Side-chain changes in a minibinder against a DUF3168 domain-containing protein

The starting design was a 73-residue, three-helix minibinder modelled against the loops and neighbouring strands of a DUF3168 domain-containing protein. All structures and binding effects described here were computed, not measured in a laboratory.

Target sequence: MIEPLVKARIGNLAGGRVFPGIAPAGTKPPYITYTRVSGSRDWTLAGPSGALMAAVQVNAWAATPKEAAEIMEAALALLSPAGDDFACTGADDVPAVDDELTTKLHGAALEFSFIR

Starting binder: DKIDVNIEFYRGWSKEELRGQIKHVEGFLEFAEARVRASTGESDAGRRAFSEVMARFARDQLVALRRLLAAKN

Predicted structure:
């Protein structure tokens, strides 16, 4: 699964407030949420070479747009380098909203693409 | 072998904590679905797409939470 590998790299960001899917009720900003955005719950074949791919949306939620962007830049720096776990092939802007749907926080979101 | 990250994260939660999170995510889902329905213009395309993704995440988490709650009864 790609999600634990993502968590291992970024889990210390936002004071450790990094959660799958929808954050626990009462979570105070800043925090990060992440989820696989493809229909598959696992790595999929990227081509005949046997390479595997996955995509994960990462959301940073904070009290200001600047803070959300700073957290996202830190996440990008941690997820971009190649390692024994995976290599990042891209980080695409998600059509972001300025506030979280129910919390009125500022969000920044990227869809990361990984291969291994 | 695939493991649902929601199952892994919430596995140790009490019945009361799971019920609270279920209620929270149900409210989130209702709001996200309303946001999708309200986002009809081209200038709303980003909000619509984001809200659709978040609604899917909420639905998936609810399945996991309800399964965990049932297993504790």
């Amino acid at each position: 699964m790609i999600e634990p590998l993502v968590k291992a790299r970024i889990g210390n960001l936002a004071g450790g407030r990094v959660f799958p899917g929808i954050a626990p009720a009462g979570t105070k900003p800043p925090y990060i949420t992440y989820t696989r955005v493809s229909g598959s719950r696992d790595w999929t074949l990227a081509g005949p070479s046997g390479a595997l791919m996955a995509a994960v949306q990462v959301n940073a939620w904070a009290a200001t747009p600047k803070e959300a962007a700073e957290i996202m830049e830190a996440a990008l720096a941690l997820l971009s380098p190649a390692g024994d776990d995976f290599a990042c092939t891209g980080a695409d802007d998600v059509p972001a909203v300025d506030d979280e749907l129910t919390t009125k926080l500022h969000g920044a979101a990227l869809e990361f693409s990984f291969i291994r | 072998d695939k493991i649902d990250v929601n199952i892994e994260f919430y596995r140790g939660w009490s019945k009361e904590e799971l019920r609270g999170q279920i209620k929270h995510v149900e409210g989130f889902l209702e709001f996200a679905e309303a946001r999708v329905r309200a986002s009809t213009g081209e200038s709303d395309a980003g909000r619509r797409a984001f809200s659709e993704v978040m609604a899917r995440f909420a639905r998936d988490q609810l399945v996991a939470l309800r399964r965990l709650l049932a297993a504790k009864n």

All three helices met the target stretch from Phe19 to Ala25. Binder Phe9, Trp13, Val25, Phe28 and Ala58 covered its nonpolar side chains, while binder Tyr10, Gln21, His24 and Gln61 hydrogen-bonded to its backbone. Further along, helices 2 and 3 lay against the target loop carrying Val97 and Leu101, and binder Phe50 and Phe57 reached target Trp61 and Thr35 on the strands. Each step was compared with the reference, the best design up to that point.

Step 1 changed tyrosine 10 to leucine and arginine 47 to tryptophan, and the variant was predicted to keep roughly the reference's affinity. Leu10, in helix 1, lacked a hydroxyl to bond to the backbone of target Ile22, while Trp47, in helix 3, settled against target Val97. The binder shifted, and gains and losses may have cancelled. Neither change was kept.

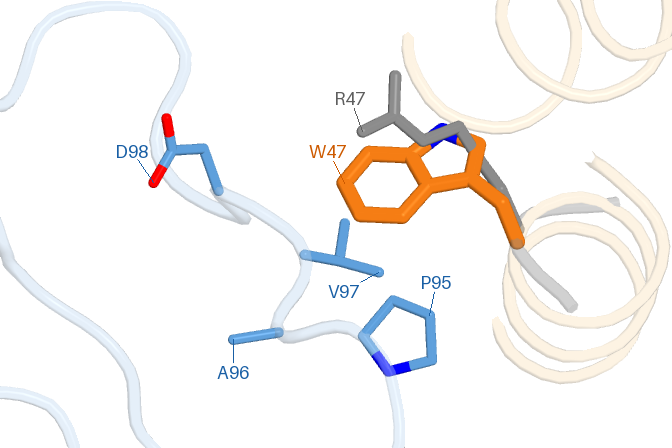
Arginine 47 (gray) to tryptophan (orange) near target Pro95 to Asp98 (blue), with the old binder laid onto the new pose. These views use one predicted model apiece and draw its polar contacts as dashes; a bond that most other predictions lack is treated as absent in the text.

Step 2 changed glutamine 21 to arginine and phenylalanine 28 to tyrosine, both in helix 2, and predicted binding was greatly weakened. Gln21 had bonded to the backbone of target Ala23 and Ala25, and Phe28 had covered target Ile22 and Leu101. The variant could not be placed reliably. The longer, charged arginine may have suited those backbone bonds poorly, but it was not tested alone.

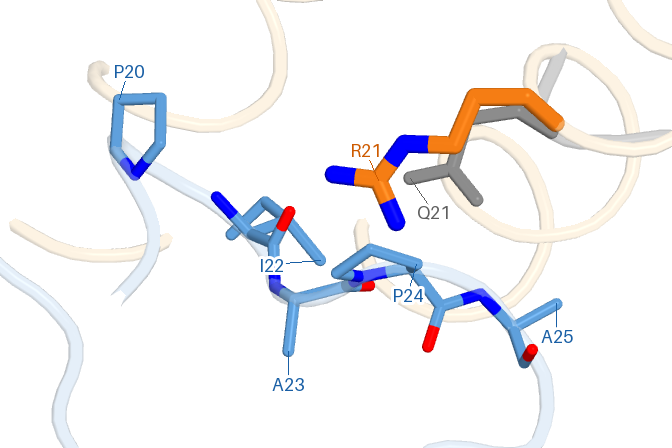
Glutamine 21 to arginine, laid onto the earlier pose, near target Ala23, Pro24 and Ala25.

With arginine 47 changed to valine and serine 51 to leucine in step 3, the modelled binder appeared to bind about as tightly. Both original residues had only grazed the target. Val47 found no lasting partner, Leu51 reached target Val97, and binder Tyr10 lost its backbone bond. The starting design remained the reference.

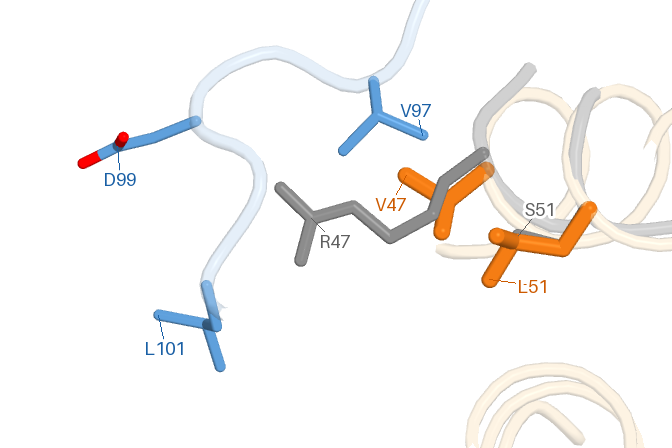
Arginine 47 to valine and serine 51 to leucine, near target Val97, Asp99 and Leu101.

In step 4, changing histidine 24 to lysine and phenylalanine 31 to tyrosine sharply lowered predicted affinity. His24 had bonded to the backbone of target Ala23 and rested on Ala25, while Phe31 had lain against target Leu101 and Thr102. No dependable arrangement emerged, so the damage could not be assigned to either change.

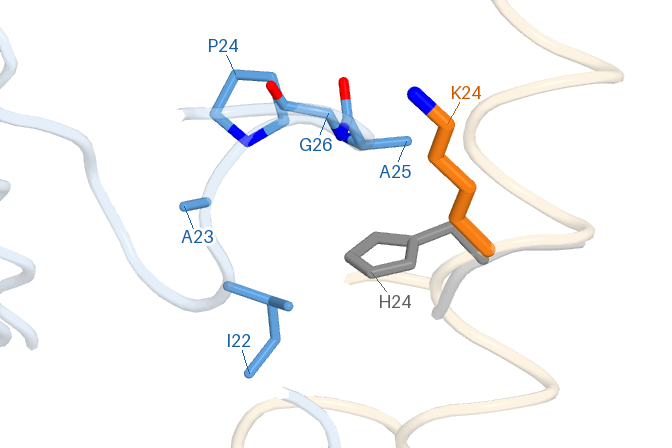
Histidine 24 to lysine, laid onto the earlier pose, beside target Ile22 to Gly26.

Step 5 changed serine 51 to tyrosine, and the computed grip was hardly tighter or looser than before. The ring only brushed target Val97 and Asp99, and binder Phe28 and Phe31 lost contact with target Leu101. Extra bulk here seemed to offer little, and serine stayed.

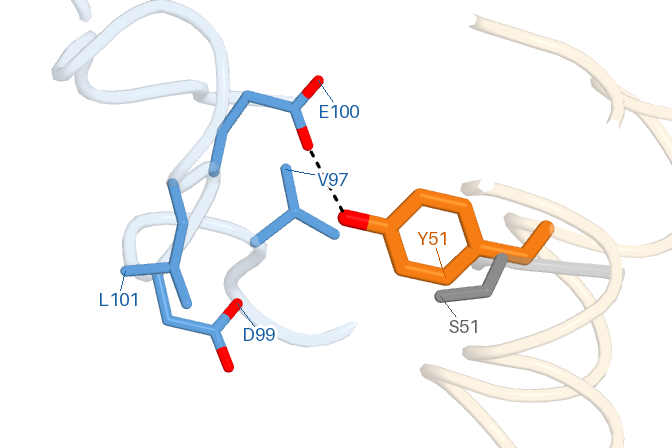
Serine 51 to tyrosine, near target Val97, Asp99, Glu100 and Leu101.

For step 6, aspartate 4 to tyrosine with histidine 24 to methionine, the predicted binding outlook was strongly negative. The changes removed the charge that had paired with target Arg41 and the ring that had bonded to target Ala23. With no trustworthy model of the complex, either loss could have been responsible.

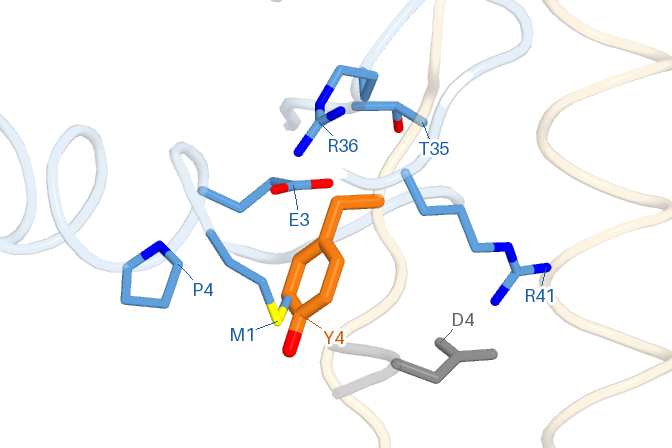
Aspartate 4 to tyrosine, laid onto the earlier pose, with target Met1, Glu3 and Arg41.

Step 7 changed histidine 24 to methionine alone, and the variant was predicted to lose much of its affinity. Again it found no settled position, so this change was enough by itself. Methionine could supply nonpolar contact but not histidine's hydrogen bond to target Ala23. Together with the lysine variant, this suggested a need for a compact polar ring.

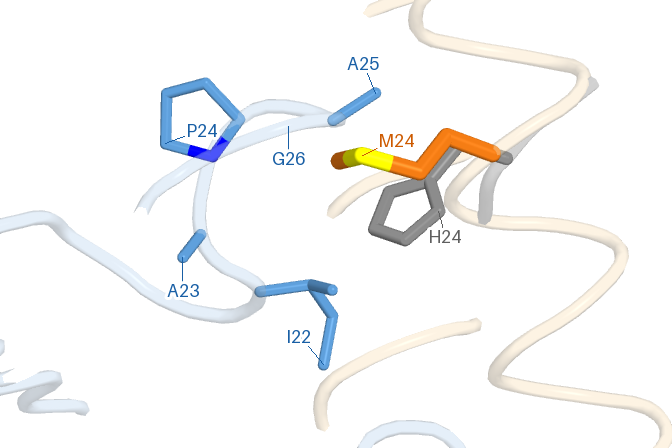
Histidine 24 to methionine, laid onto the earlier pose, near target Ala23 and Ala25.

Step 8 changed phenylalanine 28 to tyrosine and arginine 47 to leucine, and predicted binding was greatly improved. Tyr28 stayed on target Ile22 and exchanged target Leu101 for Asp98, plausibly a better neighbour for a hydroxyl. Leu47 lay against target Val97, where arginine had merely skimmed Asp99. Neither change was isolated, although the tolerance of Tyr28 here pointed to Arg21 as the trouble in step 2. This variant became the reference.

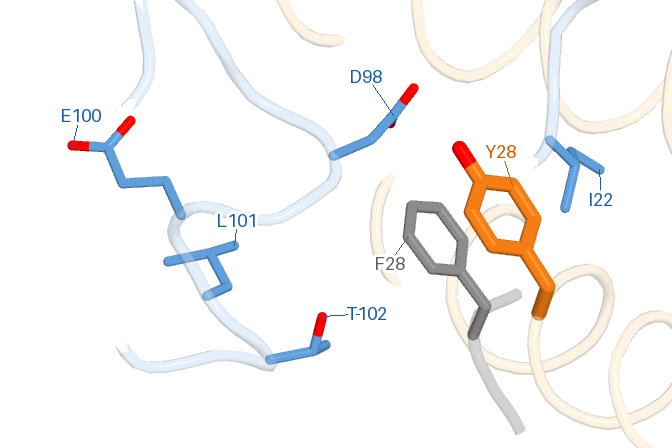
Phenylalanine 28 to tyrosine, among target Ile22, Asp98, Glu100 and Leu101.

With phenylalanine 31 changed to serine and phenylalanine 57 to methionine in step 9, the modelled binder appeared to bind more tightly. Ser31 largely let go of target Leu101, and Met57 touched target Gly21 and Thr35 instead of Pro20 to Ile22. Binder Tyr10 and Gln21 regained backbone bonds lost in step 8, and binder Phe50 returned to target Trp61. Shedding bulk may have let the helices seat better. Both changes were carried forward.

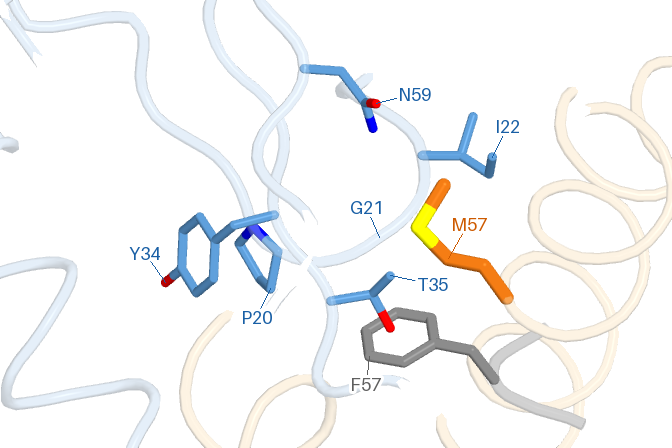
Phenylalanine 57 to methionine, near target Pro20, Gly21, Ile22 and Thr35.

In step 10, changing methionine 57 to leucine and alanine 58 to phenylalanine lowered predicted affinity far below the reference. Ala58 had sat directly against target Ile22, so a phenyl ring there probably had no room. The variant's placement was uncertain, and a contribution from the branched leucine could not be excluded.

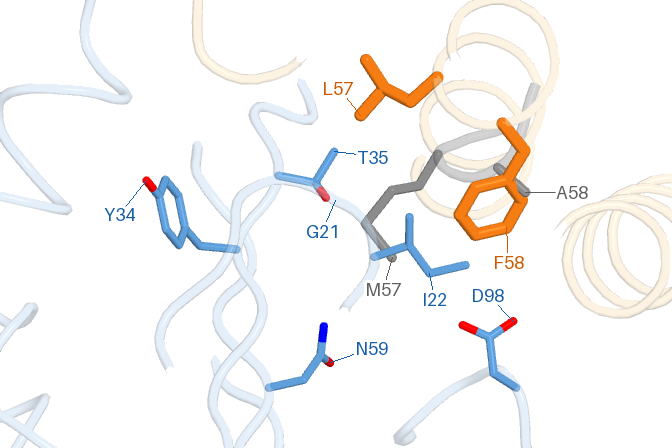
Methionine 57 to leucine and alanine 58 to phenylalanine, near target Gly21, Ile22 and Thr35.

Step 11 changed phenylalanine 9 to alanine and serine 31 to histidine, and the computed grip was much looser. Phe9 had spanned target Phe19, Pro20 and Pro24, whereas alanine reached only Pro20. His31 gained a bond to the backbone of target Leu101, but binder His24 lost its bond and binder Leu47 left target Val97. Uncovering the nonpolar patch was a likely cause, though not a proven one.

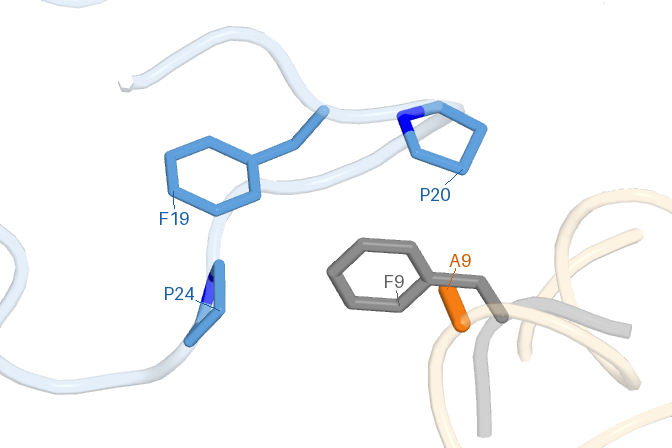
Phenylalanine 9 to alanine, facing target Phe19, Pro20 and Pro24.

For step 12, valine 5 to isoleucine with valine 53 to tryptophan, the predicted binding outlook was strongly negative. Ile5 added contact with target Met1 and Pro4, and Trp53 pressed on target Thr35 and Gln57. However, binder Phe9 came off target Pro24, and binder Ala58 and Gln61 no longer nestled against target Ile22. The larger side chains may have propped the binder away from that central loop.

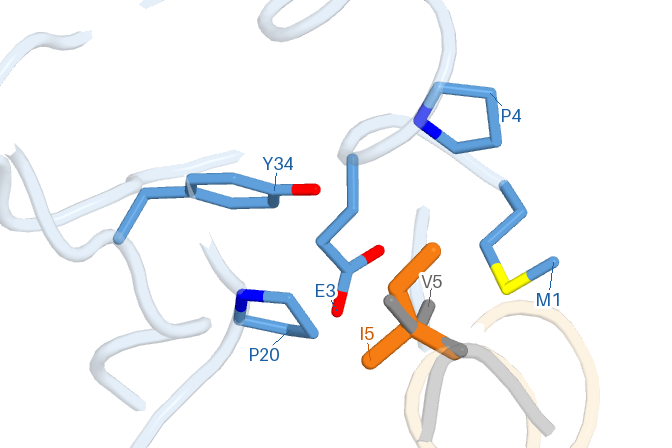
Valine 5 to isoleucine, near target Met1, Glu3, Pro4 and Pro20.

Step 13 changed valine 25 to methionine and alanine 58 to tryptophan, and the variant was expected to lose a great deal of affinity. Both original side chains had touched target Ile22, from helices 2 and 3 respectively. No reliable complex was obtained. As in step 10, crowding by a large ring at position 58 was a plausible explanation.

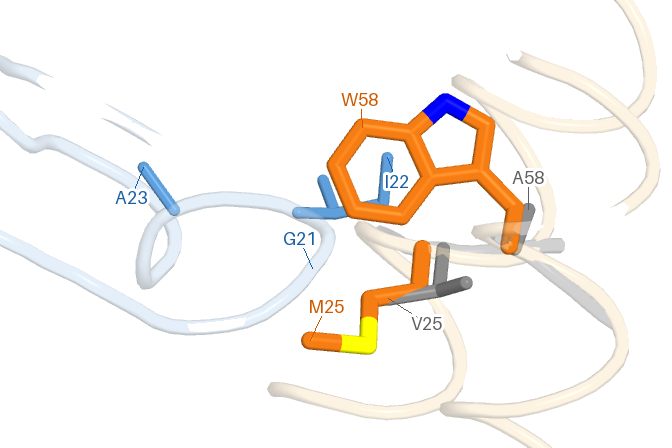
Alanine 58 to tryptophan and valine 25 to methionine, laid onto the earlier pose, beside target Gly21 to Ala23.

Step 14 changed methionine 57 to alanine, and predicted binding improved. Alanine gave up target Gly21 but still touched Thr35. Meanwhile binder Arg56 gained a hydrogen bond to the backbone of target Val37, and binder Arg35 reached target Val97. A small side chain probably let helix 3 sit more comfortably against the target. This variant became the reference.

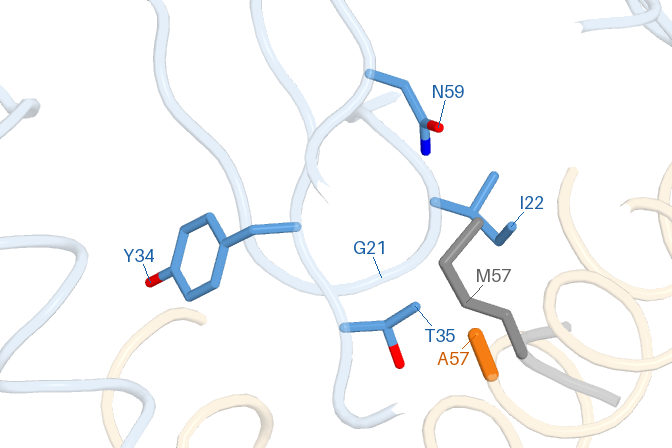
Methionine 57 to alanine, near target Gly21, Ile22 and Thr35.

With arginine 56 changed to tyrosine in step 15, the modelled binder appeared to bind about as tightly. The bond to target Val37 gave way to ring contact with target Gly39, and binder Val53 picked up Val37. The trade seemed even, and the reference stood.

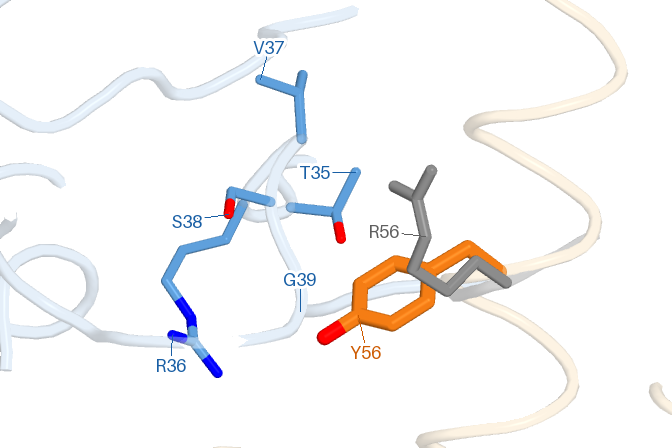
Arginine 56 to tyrosine, alongside target Thr35 to Gly39.

In step 16, changing arginine 56 to phenylalanine kept predicted affinity near baseline. The ring lay along target Arg36, Ser38 and Gly39, and binder Asp4 formed a salt bridge with target Arg41. These contacts apparently did no more than replace the backbone bond, so arginine was retained.

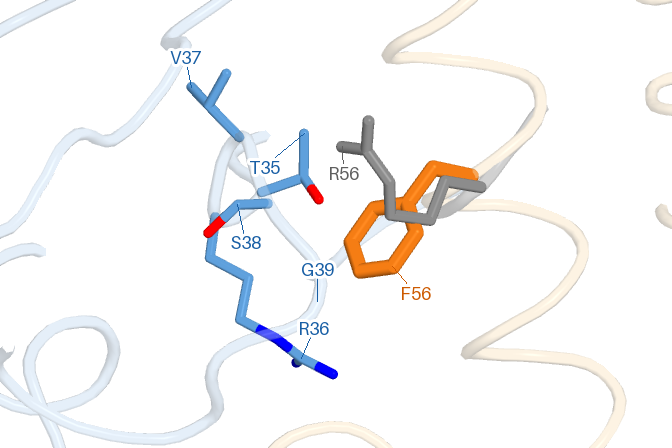
Arginine 56 to phenylalanine, near target Arg36, Val37, Ser38 and Gly39.

Step 17 changed phenylalanine 9 to tyrosine and valine 25 to methionine, and the computed grip was looser than before. Met25 still touched target Ile22, but Tyr9 held only target Phe19, losing Pro20 and Pro24. Binder Tyr10 and His24 also lost their backbone bonds. Either the added hydroxyl or the longer methionine could have disturbed the fit around this loop.

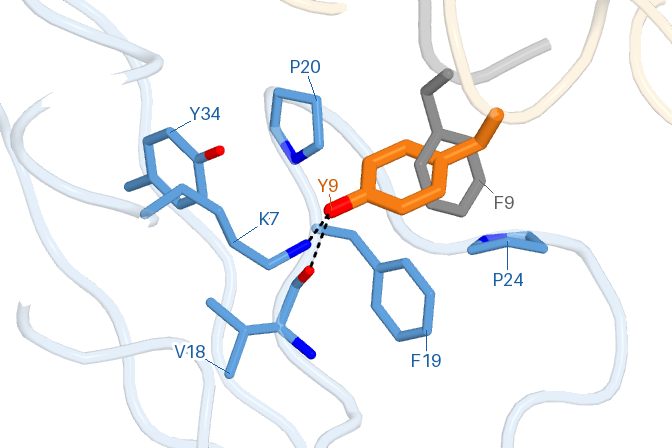
Phenylalanine 9 to tyrosine, near target Phe19, Pro20 and Pro24.

For step 18, leucine 47 to glutamine, the predicted binding outlook was about neutral. Glutamine made only glancing contact with target Pro95 and Val97, where leucine had rested firmly. That nonpolar contact therefore seemed dispensable in this setting, a caution against crediting Leu47 alone for step 8. Leucine stayed.

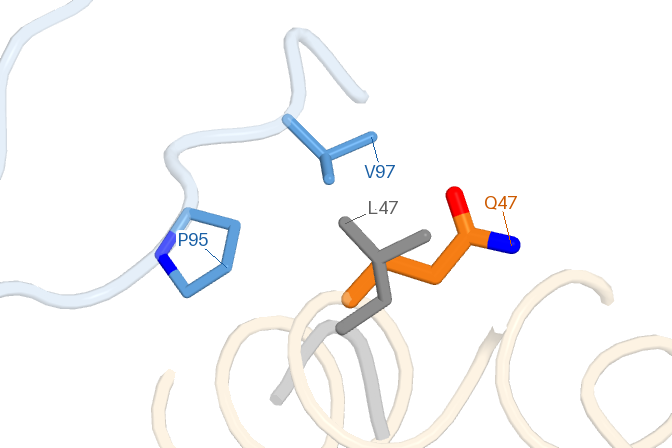
Leucine 47 to glutamine, beside target Pro95 and Val97.

Step 19 changed alanine 32 to asparagine and phenylalanine 50 to isoleucine, and the variant was predicted to lose affinity. Ala32 had scarcely met target Asp99, and asparagine made no lasting contact. Ile50 kept target Gln57, Val94 and Val97 but lost Trp61, Pro95, Ala96 and Ala109. Poorer coverage of this broad, mostly nonpolar surface was the likelier cause, though the changes were not separated.

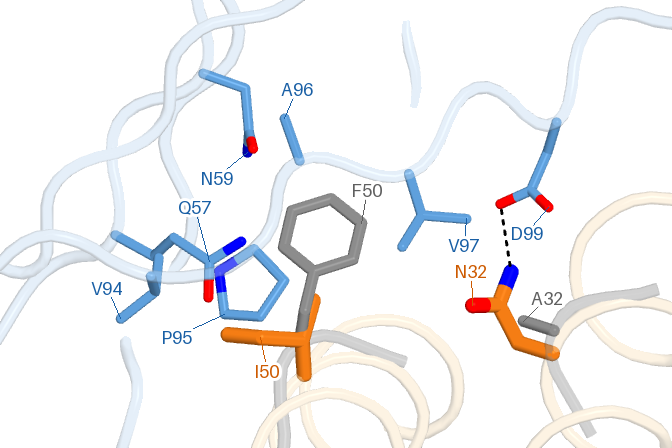
Phenylalanine 50 to isoleucine and alanine 32 to asparagine, with target Gln57, Val94, Val97 and Asp99.

The best design overall was the step 14 variant, which differed from the start by Tyr28, Ser31, Leu47 and Ala57. It was predicted to bind far better than the starting design, with a confidently modelled interface.

Final binder: DKIDVNIEFYRGWSKEELRGQIKHVEGYLESAEARVRASTGESDAGLRAFSEVMARAARDQLVALRRLLAAKN

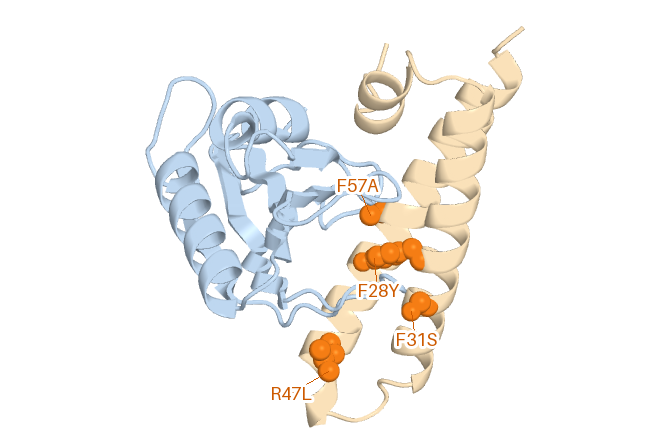
The final complex, with the target pale blue, the binder pale orange and side chains that differ from the start as orange spheres.

Overall, the predictions favored a binder fitted closely around target Phe19 to Ala25. That meant phenylalanine at binder position 9 over the prolines, compact Val25 and Ala58 against target Ile22, and hydrogen bonds to the target backbone from binder Tyr10, Gln21, His24 and Gln61. Among these, the evidence for histidine 24 was the most direct. Beyond that loop, they favored a broad aromatic side chain at binder position 50, a small one at 57, and Tyr28 lying between target Ile22 and the acidic loop, where target Asp99 paired with binder Ser31 and Arg35. Binder positions 47, 51 and 56 tolerated varied side chains.

The predictions argued against replacing binder His24 and, less directly because the changes came in pairs, against replacing Gln21, Phe9 or Phe50 or putting large rings at positions 53 and 58. Added contact elsewhere was no guarantee of better predicted binding, especially when it loosened the fit around target Ile22.